The target was uncharacterized protein ycf21, from Cyanophora paradoxa.

Target sequence: MTNFQLISDNLKEEKIEFEILWIGQSELFYKGIESTLIDKYWQFLLLNDGSLTKQLQLLKNKKIKRKLLEESPINFTTSFISYLTQPIKIPIIQRNIFLYSNEVEPLIYATSWWSENTINSFFLDKEQPIWSNLAQLKIEFYRDLRKILLINSKSLEKQFNKKGPFWSRYYLIWYNNFPITIIFEIFSPIIKV

Starting minibinder sequence: SYIDEIKEKVREFKDFSPQVIGELLDLLQELFNAKTYEKELEVIAQAKAKVKSADAPSDSRQFLLFFILEYEEEVREAMQ

Predicted starting complex, target first:
């Protein structure tokens, strides 16, 4: 019993409001600094630099699918998004997706920001996750994990059908020493189940 | 200093009332002058509360909270 069309019809960038409860730098965790806030399961999932889709498929023993919610130019009216996207050349395209399985609620809400000039070079098939597109192109790239966050969001509680707070992260993808996209991912608690 | 960087961000925002900006700058100065990590955490808690309660757009509040929370984590790291 899943209605992803109804869920996606209710999501817009300027309607997602959230509160940041905590921020951690990924580099501090790699130094082995113990955190009582984030357990080892979430540390492994959030700090891993491998394919998220493949990791979820292994954890859940289910195929993970993607639903494109929106892909549109953005207006830089917000300070937070403007700060996050500073490395990306304007004009910027925002791309919102859910990752889900056939039999469960949405697992991940993700937003990516791309320069308009570069998005078509890296998205040969917009119905596939970015990692599949990059693999098709046989491109070497660097994933630059920046922050781990804990957030509250009433709008995402509705979309996930789960109470917050939610773990999240963002990172840059670099190709040939320039940033091609920034990806912000928010994780449903159901992933740990 | 990182606190000075946060002060500059506060001064740049027109979305907050002058009273709130003044109060935040005072708290950031108190944070800069704090002599113990415990005092820093007390002042950080006050700064977070002030930003969260401010009559300002959510995105502007998130932006300042981002930097304050980043500094809080540096303080907690140093205490270990």
């Amino acid at each position: 019993m899943t209605n992803f069309q109804l869920i996606s019809d209710n999501l817009k960038e300027e309607k997602i409001e959230f509160e940041i409860l905590w921020i951690g730098q990924s580099e501090l965790f790699y130094k082995g600094i113990e955190s009582t806030l984030i357990d080892k399961y979430w540390q492994f999932l959030l700090l891993n630099d491998g394919s998220l889709t493949k990791q979820l498929q292994l954890l859940k023993n289910k195929k993970i699918k993607r639903k494109l919610l929106e892909e549109s130019p953005i207006n830089f009216t917000t300070s937070f998004i403007s700060y996050l996207t500073q490395p990306i050349k304007i004009p910027i395209i925002q791309r919102n997706i859910f990752l889900y399985s056939n039999e469960v609620e949405p697992l991940i809400y993700a937003t990516s920001w791309w320069s308009e000039n570069t998005i078509n070079s890296f998205f040969l098939d917009k119905e596939q996750p970015i990692w599949s597109n990059l693999a098709q192109l046989k491109i070497e790239f660097y994933r630059d994990l920046r922050k781990i966050l804990l957030i509250n969001s009433k709008s995402l509680e509705k979309q996930f059908n789960k109470k917050g707070p939610f773990w999240s992260r963002y990172y840059l993808i670099w190709y040939n020493n320039f940033p091609i996209t920034i990806i912000f991912e928010i994780f449903s608690p159901i992933i740990k189940v | 200093s990182y606190i000075d960087e946060i002060k500059e961000k506060v001064r740049e925002f027109k979305d907050f009332s002058p009273q709130v900006i003044g109060e935040l700058l005072d708290l950031l100065q108190e944070l800069f002058n704090a002599k113990t990590y415990e005092k820093e955490l007390e002042v950080i808690a006050q700064a977070k509360a002030k930003v969260k309660s401010a009559d300002a757009p959510s995105d502007s509040r998130q932006f300042l909270l981002f930097f304050i929370l980043e500094y809080e984590e540096e303080v907690r790291e140093a205490m270990q």

All structures and binding effects here were inferred by computation, and none was observed in an experiment.

## Mutant 1: D59A and F67Y

The first mutant combined D59A and F67Y, both in the binder's fourth helix, and was predicted to bind more weakly than the start. It removed a carboxylate and added a hydroxyl to an aromatic ring. Neither design could be placed reliably on the target, so no contact could explain the decline.

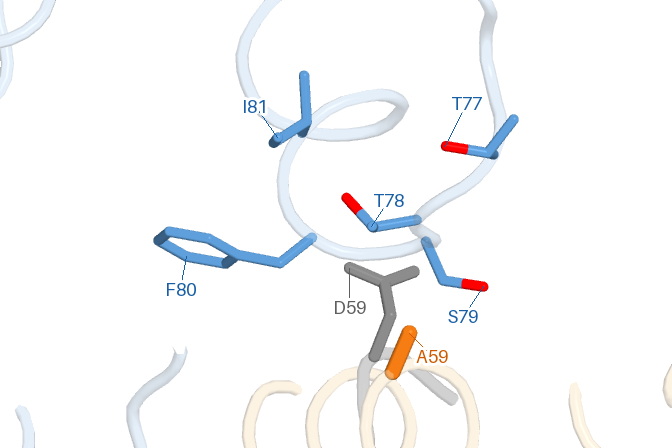
D59A near target Ser79, Phe80 and Ile81, with the old side chain gray, the new one orange and target residues blue. Throughout, dashed lines are the polar contacts of just the one model drawn; the discussion ignores those that don't recur across predictions.

## Mutant 2: S58A, E70D and E77A

Next came S58A, E70D and E77A, together predicted to be harmless. All three trimmed side chains on the fourth helix, but the binding geometry stayed uncertain, and the start remained the current lead.

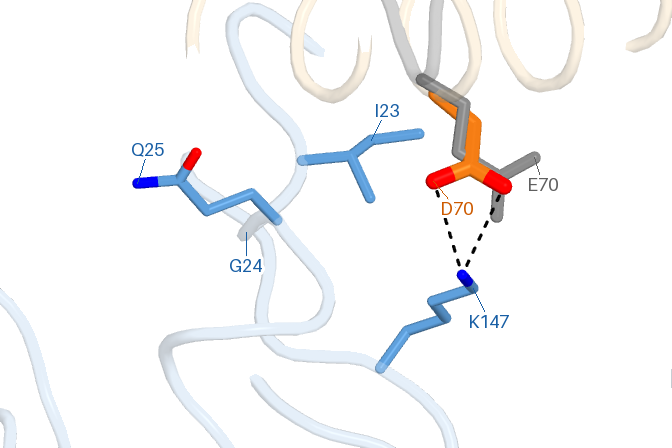
E70D beside target Ile23, Gln25 and Lys147.

## Mutant 3: K52H and S58H

K52H and S58H were expected to make little difference. With a new histidine on each of the third and fourth helices, the binder still found no convincing position, and neither swap was kept.

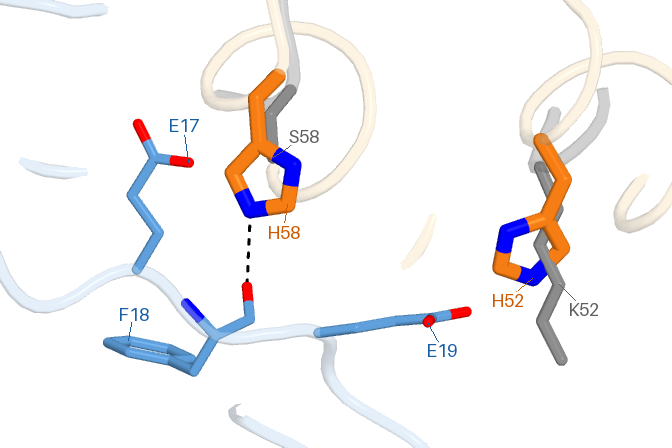
K52H and S58H with target Glu17, Phe18 and Glu19.

## Mutant 4: K52Y, Q62N and F63L

With K52Y, Q62N and F63L, the binder was predicted to bind far more tightly, and this became the current lead. A defined interface now appeared. Binder Tyr52 hydrogen-bonded to the backbone of Ile20, on a target strand. Binder Asn62 bonded to the backbone of target Phe18 and Ile20, nestling against both and Phe80, while binder Leu63 met the target helix bearing Ser79, Phe80 and Tyr83.

A short amide suits exposed backbone, and leucine suits an aromatic patch, but the swaps arrived together and their contributions could not be separated.

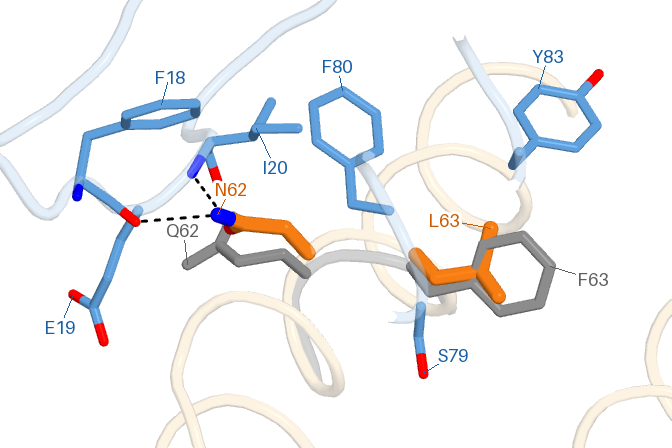
Q62N and F63L among target Phe18, Ile20, Phe80 and Tyr83.

## Mutant 5: L63F and E77V

Pairing L63F with E77V was expected to hurt badly. Binder Phe63 touched the same target residues as the leucine had, and position 77 merely went from grazing target Leu28 to grazing Glu27. The whole binder shifted, however: its Tyr2 and Ile6 reached target Tyr83, while its Tyr52 and Asp59 lost backbone bonds to target Ile20 and Phe80, respectively. That movement may have caused the decline, though neither swap could be singled out.

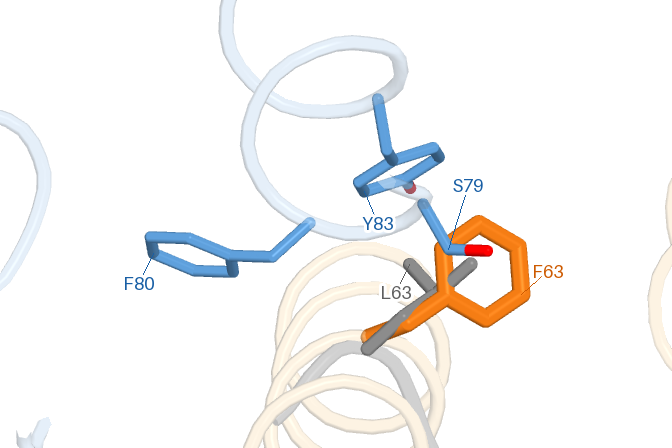
L63F against target Ser79, Phe80 and Tyr83.

## Mutant 6: D59Y and L69F

D59Y and L69F were predicted to be harmful, and both were dropped. Binder Asp59 had hydrogen-bonded to the backbone of target Phe80 and Ile81, whereas tyrosine left that helix for target Glu13. Binder Leu69 had lain along the target strand from Ile20 to Ile23, whereas phenylalanine reached only Trp22 and Ile23. Either ring may have fitted less well than the smaller side chain it replaced.

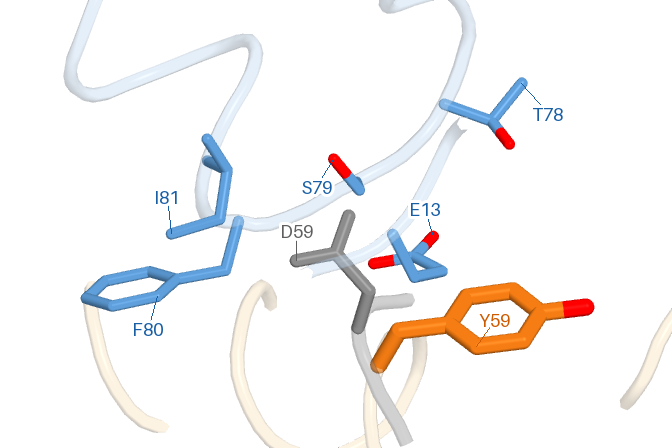
D59Y with target Glu13, Ser79, Phe80 and Ile81.

## Mutant 7: Y52R and E73Q

Y52R and E73Q were expected to help, and both entered the current lead. Binder Arg52 kept the backbone bond to target Ile20 and added a salt bridge to neighboring Glu19, a natural partner for a long, positive side chain. Binder Gln73 gave up the glutamate's hydrogen bond to target Trp22 and only skimmed the surface. The salt bridge was a plausible source of the gain, though it was not tested alone.

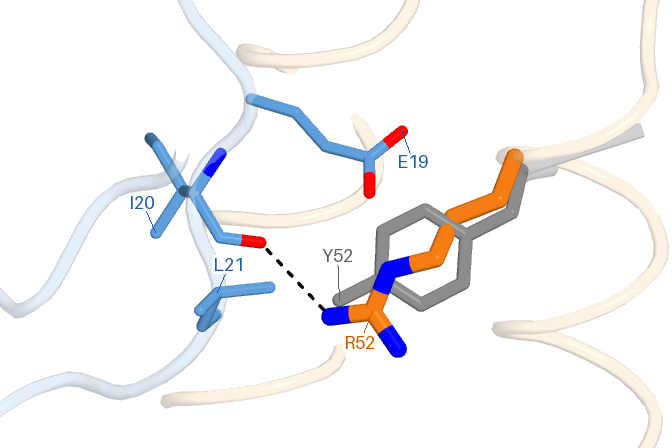
Y52R beside target Glu19, Ile20 and Leu21.

## Mutant 8: Q73Y and E77A

Q73Y with E77A was predicted to leave binding about the same. Binder Tyr73 settled against target Trp22, Gly24, Gln25 and Leu28, while position 77 made no lasting contact before or after. Binder Asp59 lost its contact with target Ile81. The ring's broader coverage brought no net benefit, and the pair was set aside.

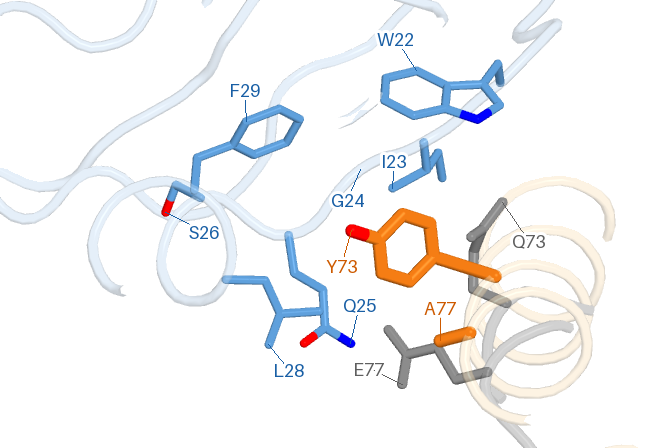
Q73Y and E77A near target Trp22, Gln25 and Leu28.

## Mutant 9: N62F, L65V and F66Y

The mutant carrying N62F, L65V and F66Y was predicted to bind far more weakly. Binder Phe62 still lay against target Phe18, Ile20 and Phe80, but its ring could not make asparagine's backbone hydrogen bonds. Binder Val65 lost leucine's faint contact, binder Tyr66 bonded to target Tyr170, and binder Asp59 came away from target Phe80. Losing backbone bonds in two places seemed the likeliest cost.

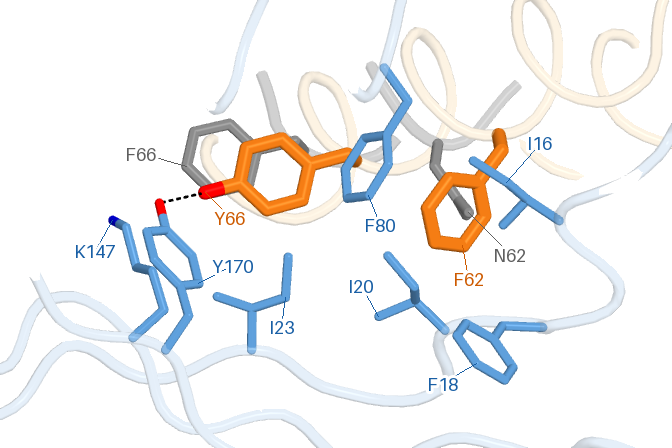
F66Y and N62F among target Phe18, Ile20, Phe80 and Tyr170.

## Mutant 10: F66Y

On its own, F66Y was predicted to be harmless. The binder's ring stayed against target Ile23, Phe80, Tyr83 and Lys147, losing Ile20 but gaining a hydrogen bond to Tyr170. The hydroxyl was thus tolerated, which suggested that the previous decline involved N62F or L65V. The current lead kept phenylalanine.

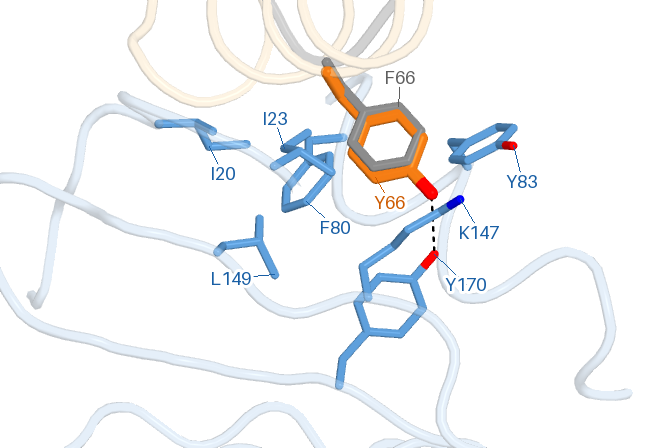
F66Y surrounded by target Ile23, Phe80, Tyr83, Lys147 and Tyr170.

## Mutant 11: E70D and Q73F

E70D and Q73F were expected to help slightly, and both were carried forward. Binder Asp70 preserved the salt bridge to target Lys147 and added hydrogen bonds to target Gln25. Binder Phe73 replaced a glancing contact with a broad one across target Trp22, Gly24, Gln25, Leu28, Phe29 and Ile33, a largely nonpolar patch suited to a ring. Binder Asp59 let go of target Ile81, perhaps offsetting part of the gain.

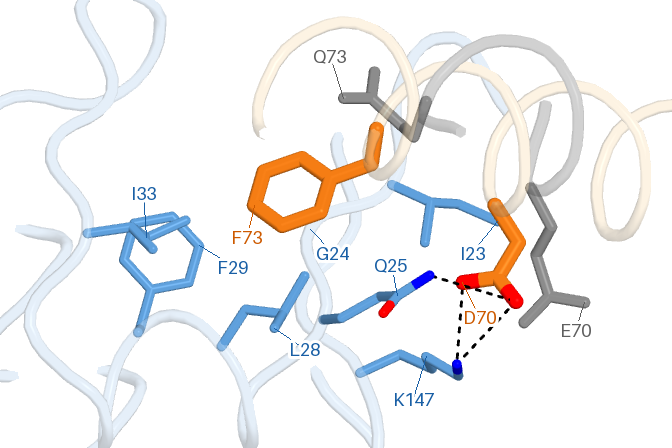
Q73F and E70D with target Gln25, Leu28, Phe29, Ile33 and Lys147.

## Mutant 12: F13E and L63Q

F13E and L63Q were predicted to be neutral and were not kept. Glu13, in a binder loop, just brushed target Ser79. Binder Gln63 lost leucine's contact with target Tyr83 but hydrogen-bonded to the backbone of target Phe80, so a polar interaction may have compensated for a hydrophobic one.

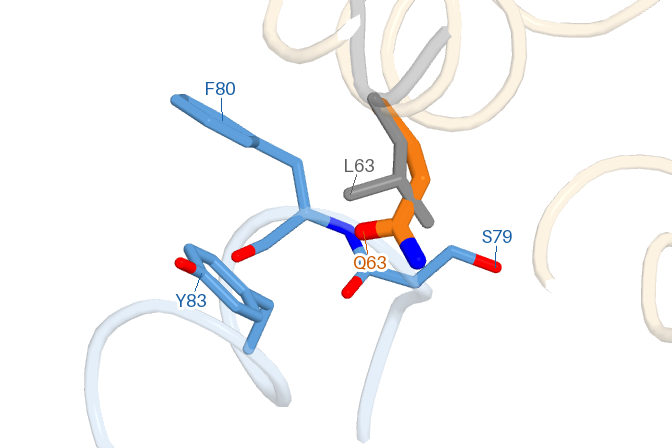
L63Q beside target Ser79, Phe80 and Tyr83.

## Mutant 13: L63M and L65M

Two methionine swaps, L63M and L65M, were expected to hurt. Binder Met63 kept leucine's partners, and binder Met65 remained marginal, near target Ile20. The clearer change lay elsewhere: binder Arg52 lost both its salt bridge to target Glu19 and its backbone bond to Ile20. That could account for the decline, although how the methionines brought it about was unclear.

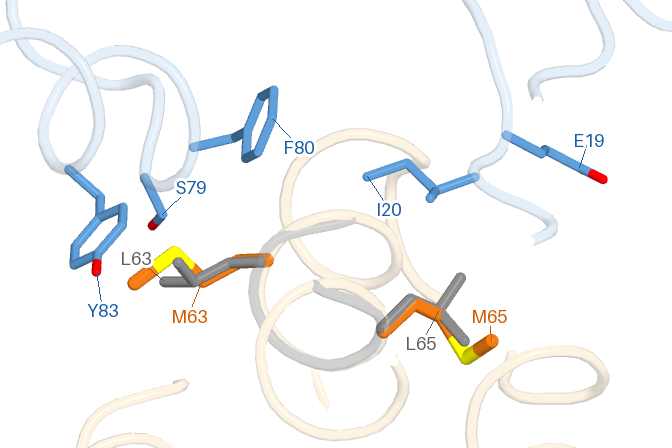
L63M and L65M with target Glu19, Ile20, Phe80 and Tyr83.

## Mutant 14: Q19E and F73R

With Q19E and F73R, predicted binding hardly moved, and the current lead stood. Position 19, on the binder's second helix, stayed off the interface. Binder Arg73 covered less of the nonpolar patch and approached the like charge of target Lys147, but it hydrogen-bonded to target Gln25 as binder Asp70 lost that partner. Binder Asp59 also regained target Ile81, so gains and losses may have balanced.

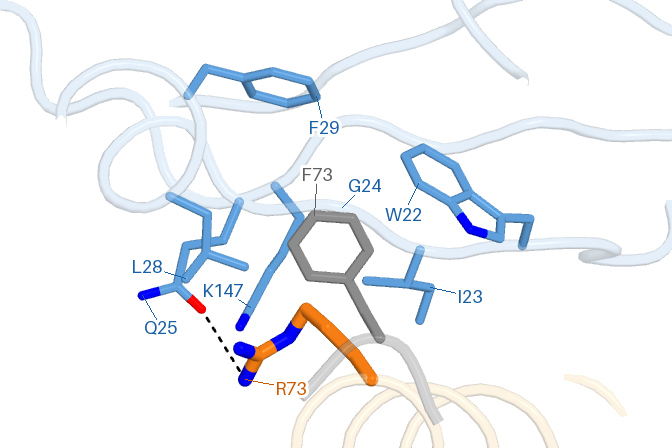
F73R near target Trp22, Gln25, Leu28 and Lys147.

## Mutant 15: L63F

L63F, this time alone, was predicted to be harmless. Like leucine, the binder's ring rested on target Ser79, Phe80 and Tyr83, with scattered gains and losses elsewhere. Phenylalanine apparently fitted in this background, so bulk at position 63 was not a general explanation for mutant 5. Leucine stayed.

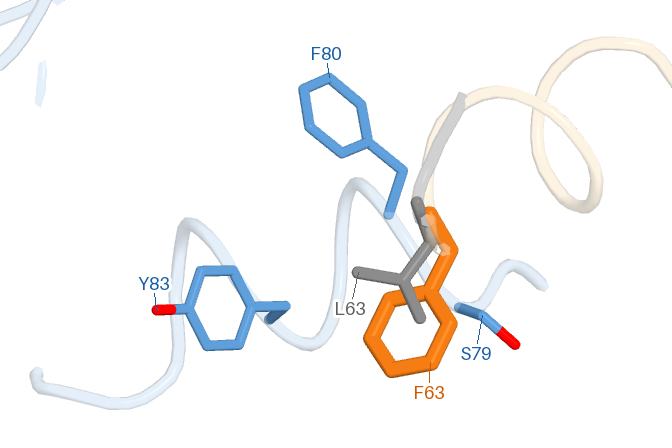
L63F next to target Ser79, Phe80 and Tyr83.

## Mutant 16: E77V

The single swap E77V was predicted to be helpful and joined the current lead. Both glutamate and valine touched target Leu28 and Ile33, but valine offered these hydrophobic residues a nonpolar partner in place of a charge, probably a better match. Binder Phe73 also picked up target Ile23. In mutant 5, with different neighbors and a shifted binder, the valine had not reached this patch.

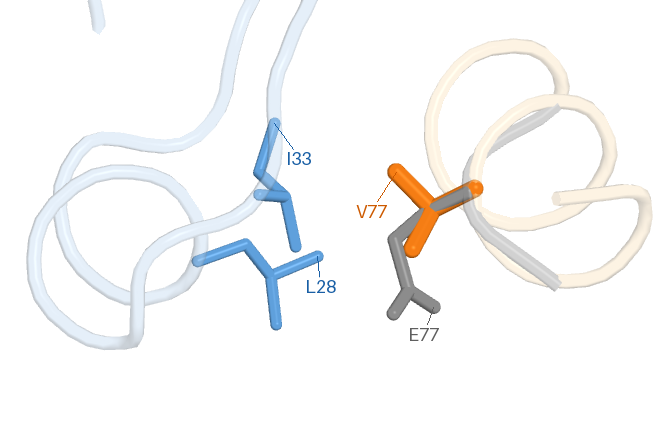
E77V against target Leu28 and Ile33.

## Mutant 17: F32K

F32K was expected to have little effect and was left behind. Neither side chain at this site on the binder's second helix engaged the target consistently. Binder Asp59 rearranged its bonds around target Ser79 and Phe80, and binder Phe66 lost target Ile20, without evident consequence.

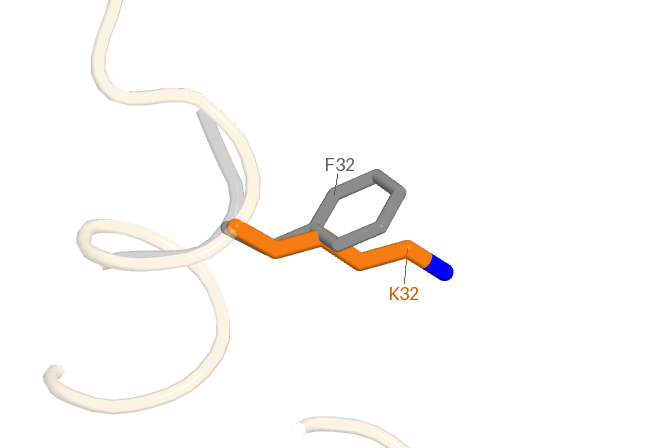
F32K, with no target residue close enough to draw.

## Mutant 18: D70T and F73Q

D70T and F73Q gave a mutant predicted to bind more weakly. Uncharged binder Thr70 lost the salt bridge to target Lys147 and the hydrogen bonds to Gln25. Binder Gln73 bonded to the backbone of target Gln25 but abandoned Trp22, Ile23, Leu28, Phe29 and Ile33. Either the missing charge or the reduced hydrophobic cover could have mattered, and both swaps were discarded.

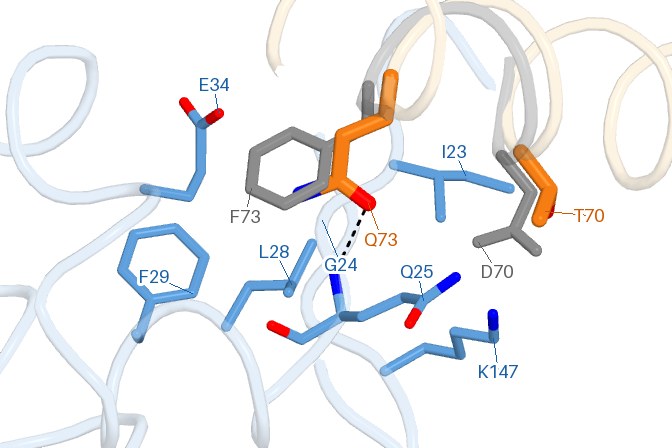
F73Q and D70T with target Gln25, Leu28, Phe29 and Lys147.

## Mutant 19: F13Q

F13Q was predicted to be harmful. The binder's loop phenylalanine had only grazed target Ser79, and glutamine made no persistent contact. The contacts did not explain this result, particularly as glutamate had been tolerated here alongside L63Q.

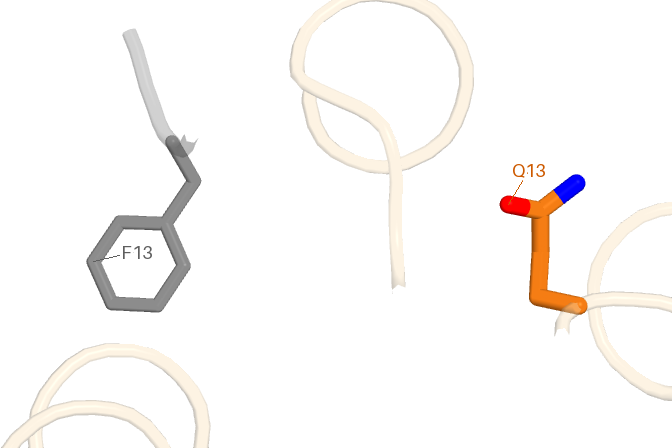
F13Q, with the old binder laid onto the new pose and no target residue close enough to draw.

## The overall picture

The best design was mutant 16, predicted to bind far more tightly than the start, through a confidently modelled interface. It differed from the start by K52R, Q62N, F63L, E70D, E73F and E77V.

Final sequence: SYIDEIKEKVREFKDFSPQVIGELLDLLQELFNAKTYEKELEVIAQAKAKVRSADAPSDSRNLLLFFILDYEFEVRVAMQ

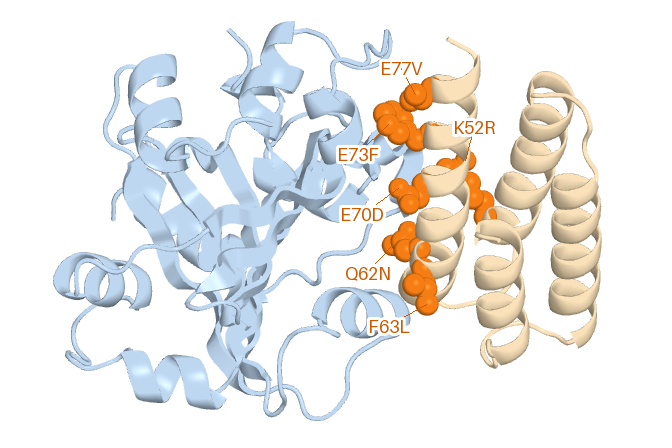
The final complex, with the target pale blue, the binder pale orange and side chains that differ from the start as orange spheres.

The predictions favored a binder whose fourth helix laid nonpolar side chains along the target: Leu63 and Phe66 against target Phe80 and Tyr83, Leu69 along the target strand from Ile20 to Ile23, and Phe73 and Val77 over target Leu28 and Ile33. Valine at 77 was the only gain isolated by a single swap. There was latitude nearby, as binder position 63 could accept phenylalanine or glutamine, 66 tyrosine, and 73 arginine.

Around that surface, they favored well-placed polar groups on the binder: arginine at 52 for target Glu19, aspartate at 59 for the backbone around target Phe80, asparagine at 62 for the backbone of target Phe18 and Ile20, and an acid at 70 for target Lys147.

They disfavored combinations that put aromatic rings at binder positions 59 and 69 or at 62, placed methionines at 63 and 65, or removed both the acid at 70 and the ring at 73. Glutamine at 13 was also disfavored, for no clear reason. Both of the largest predicted losses came with broken hydrogen bonds to the target's backbone, which made those bonds the first thing to protect.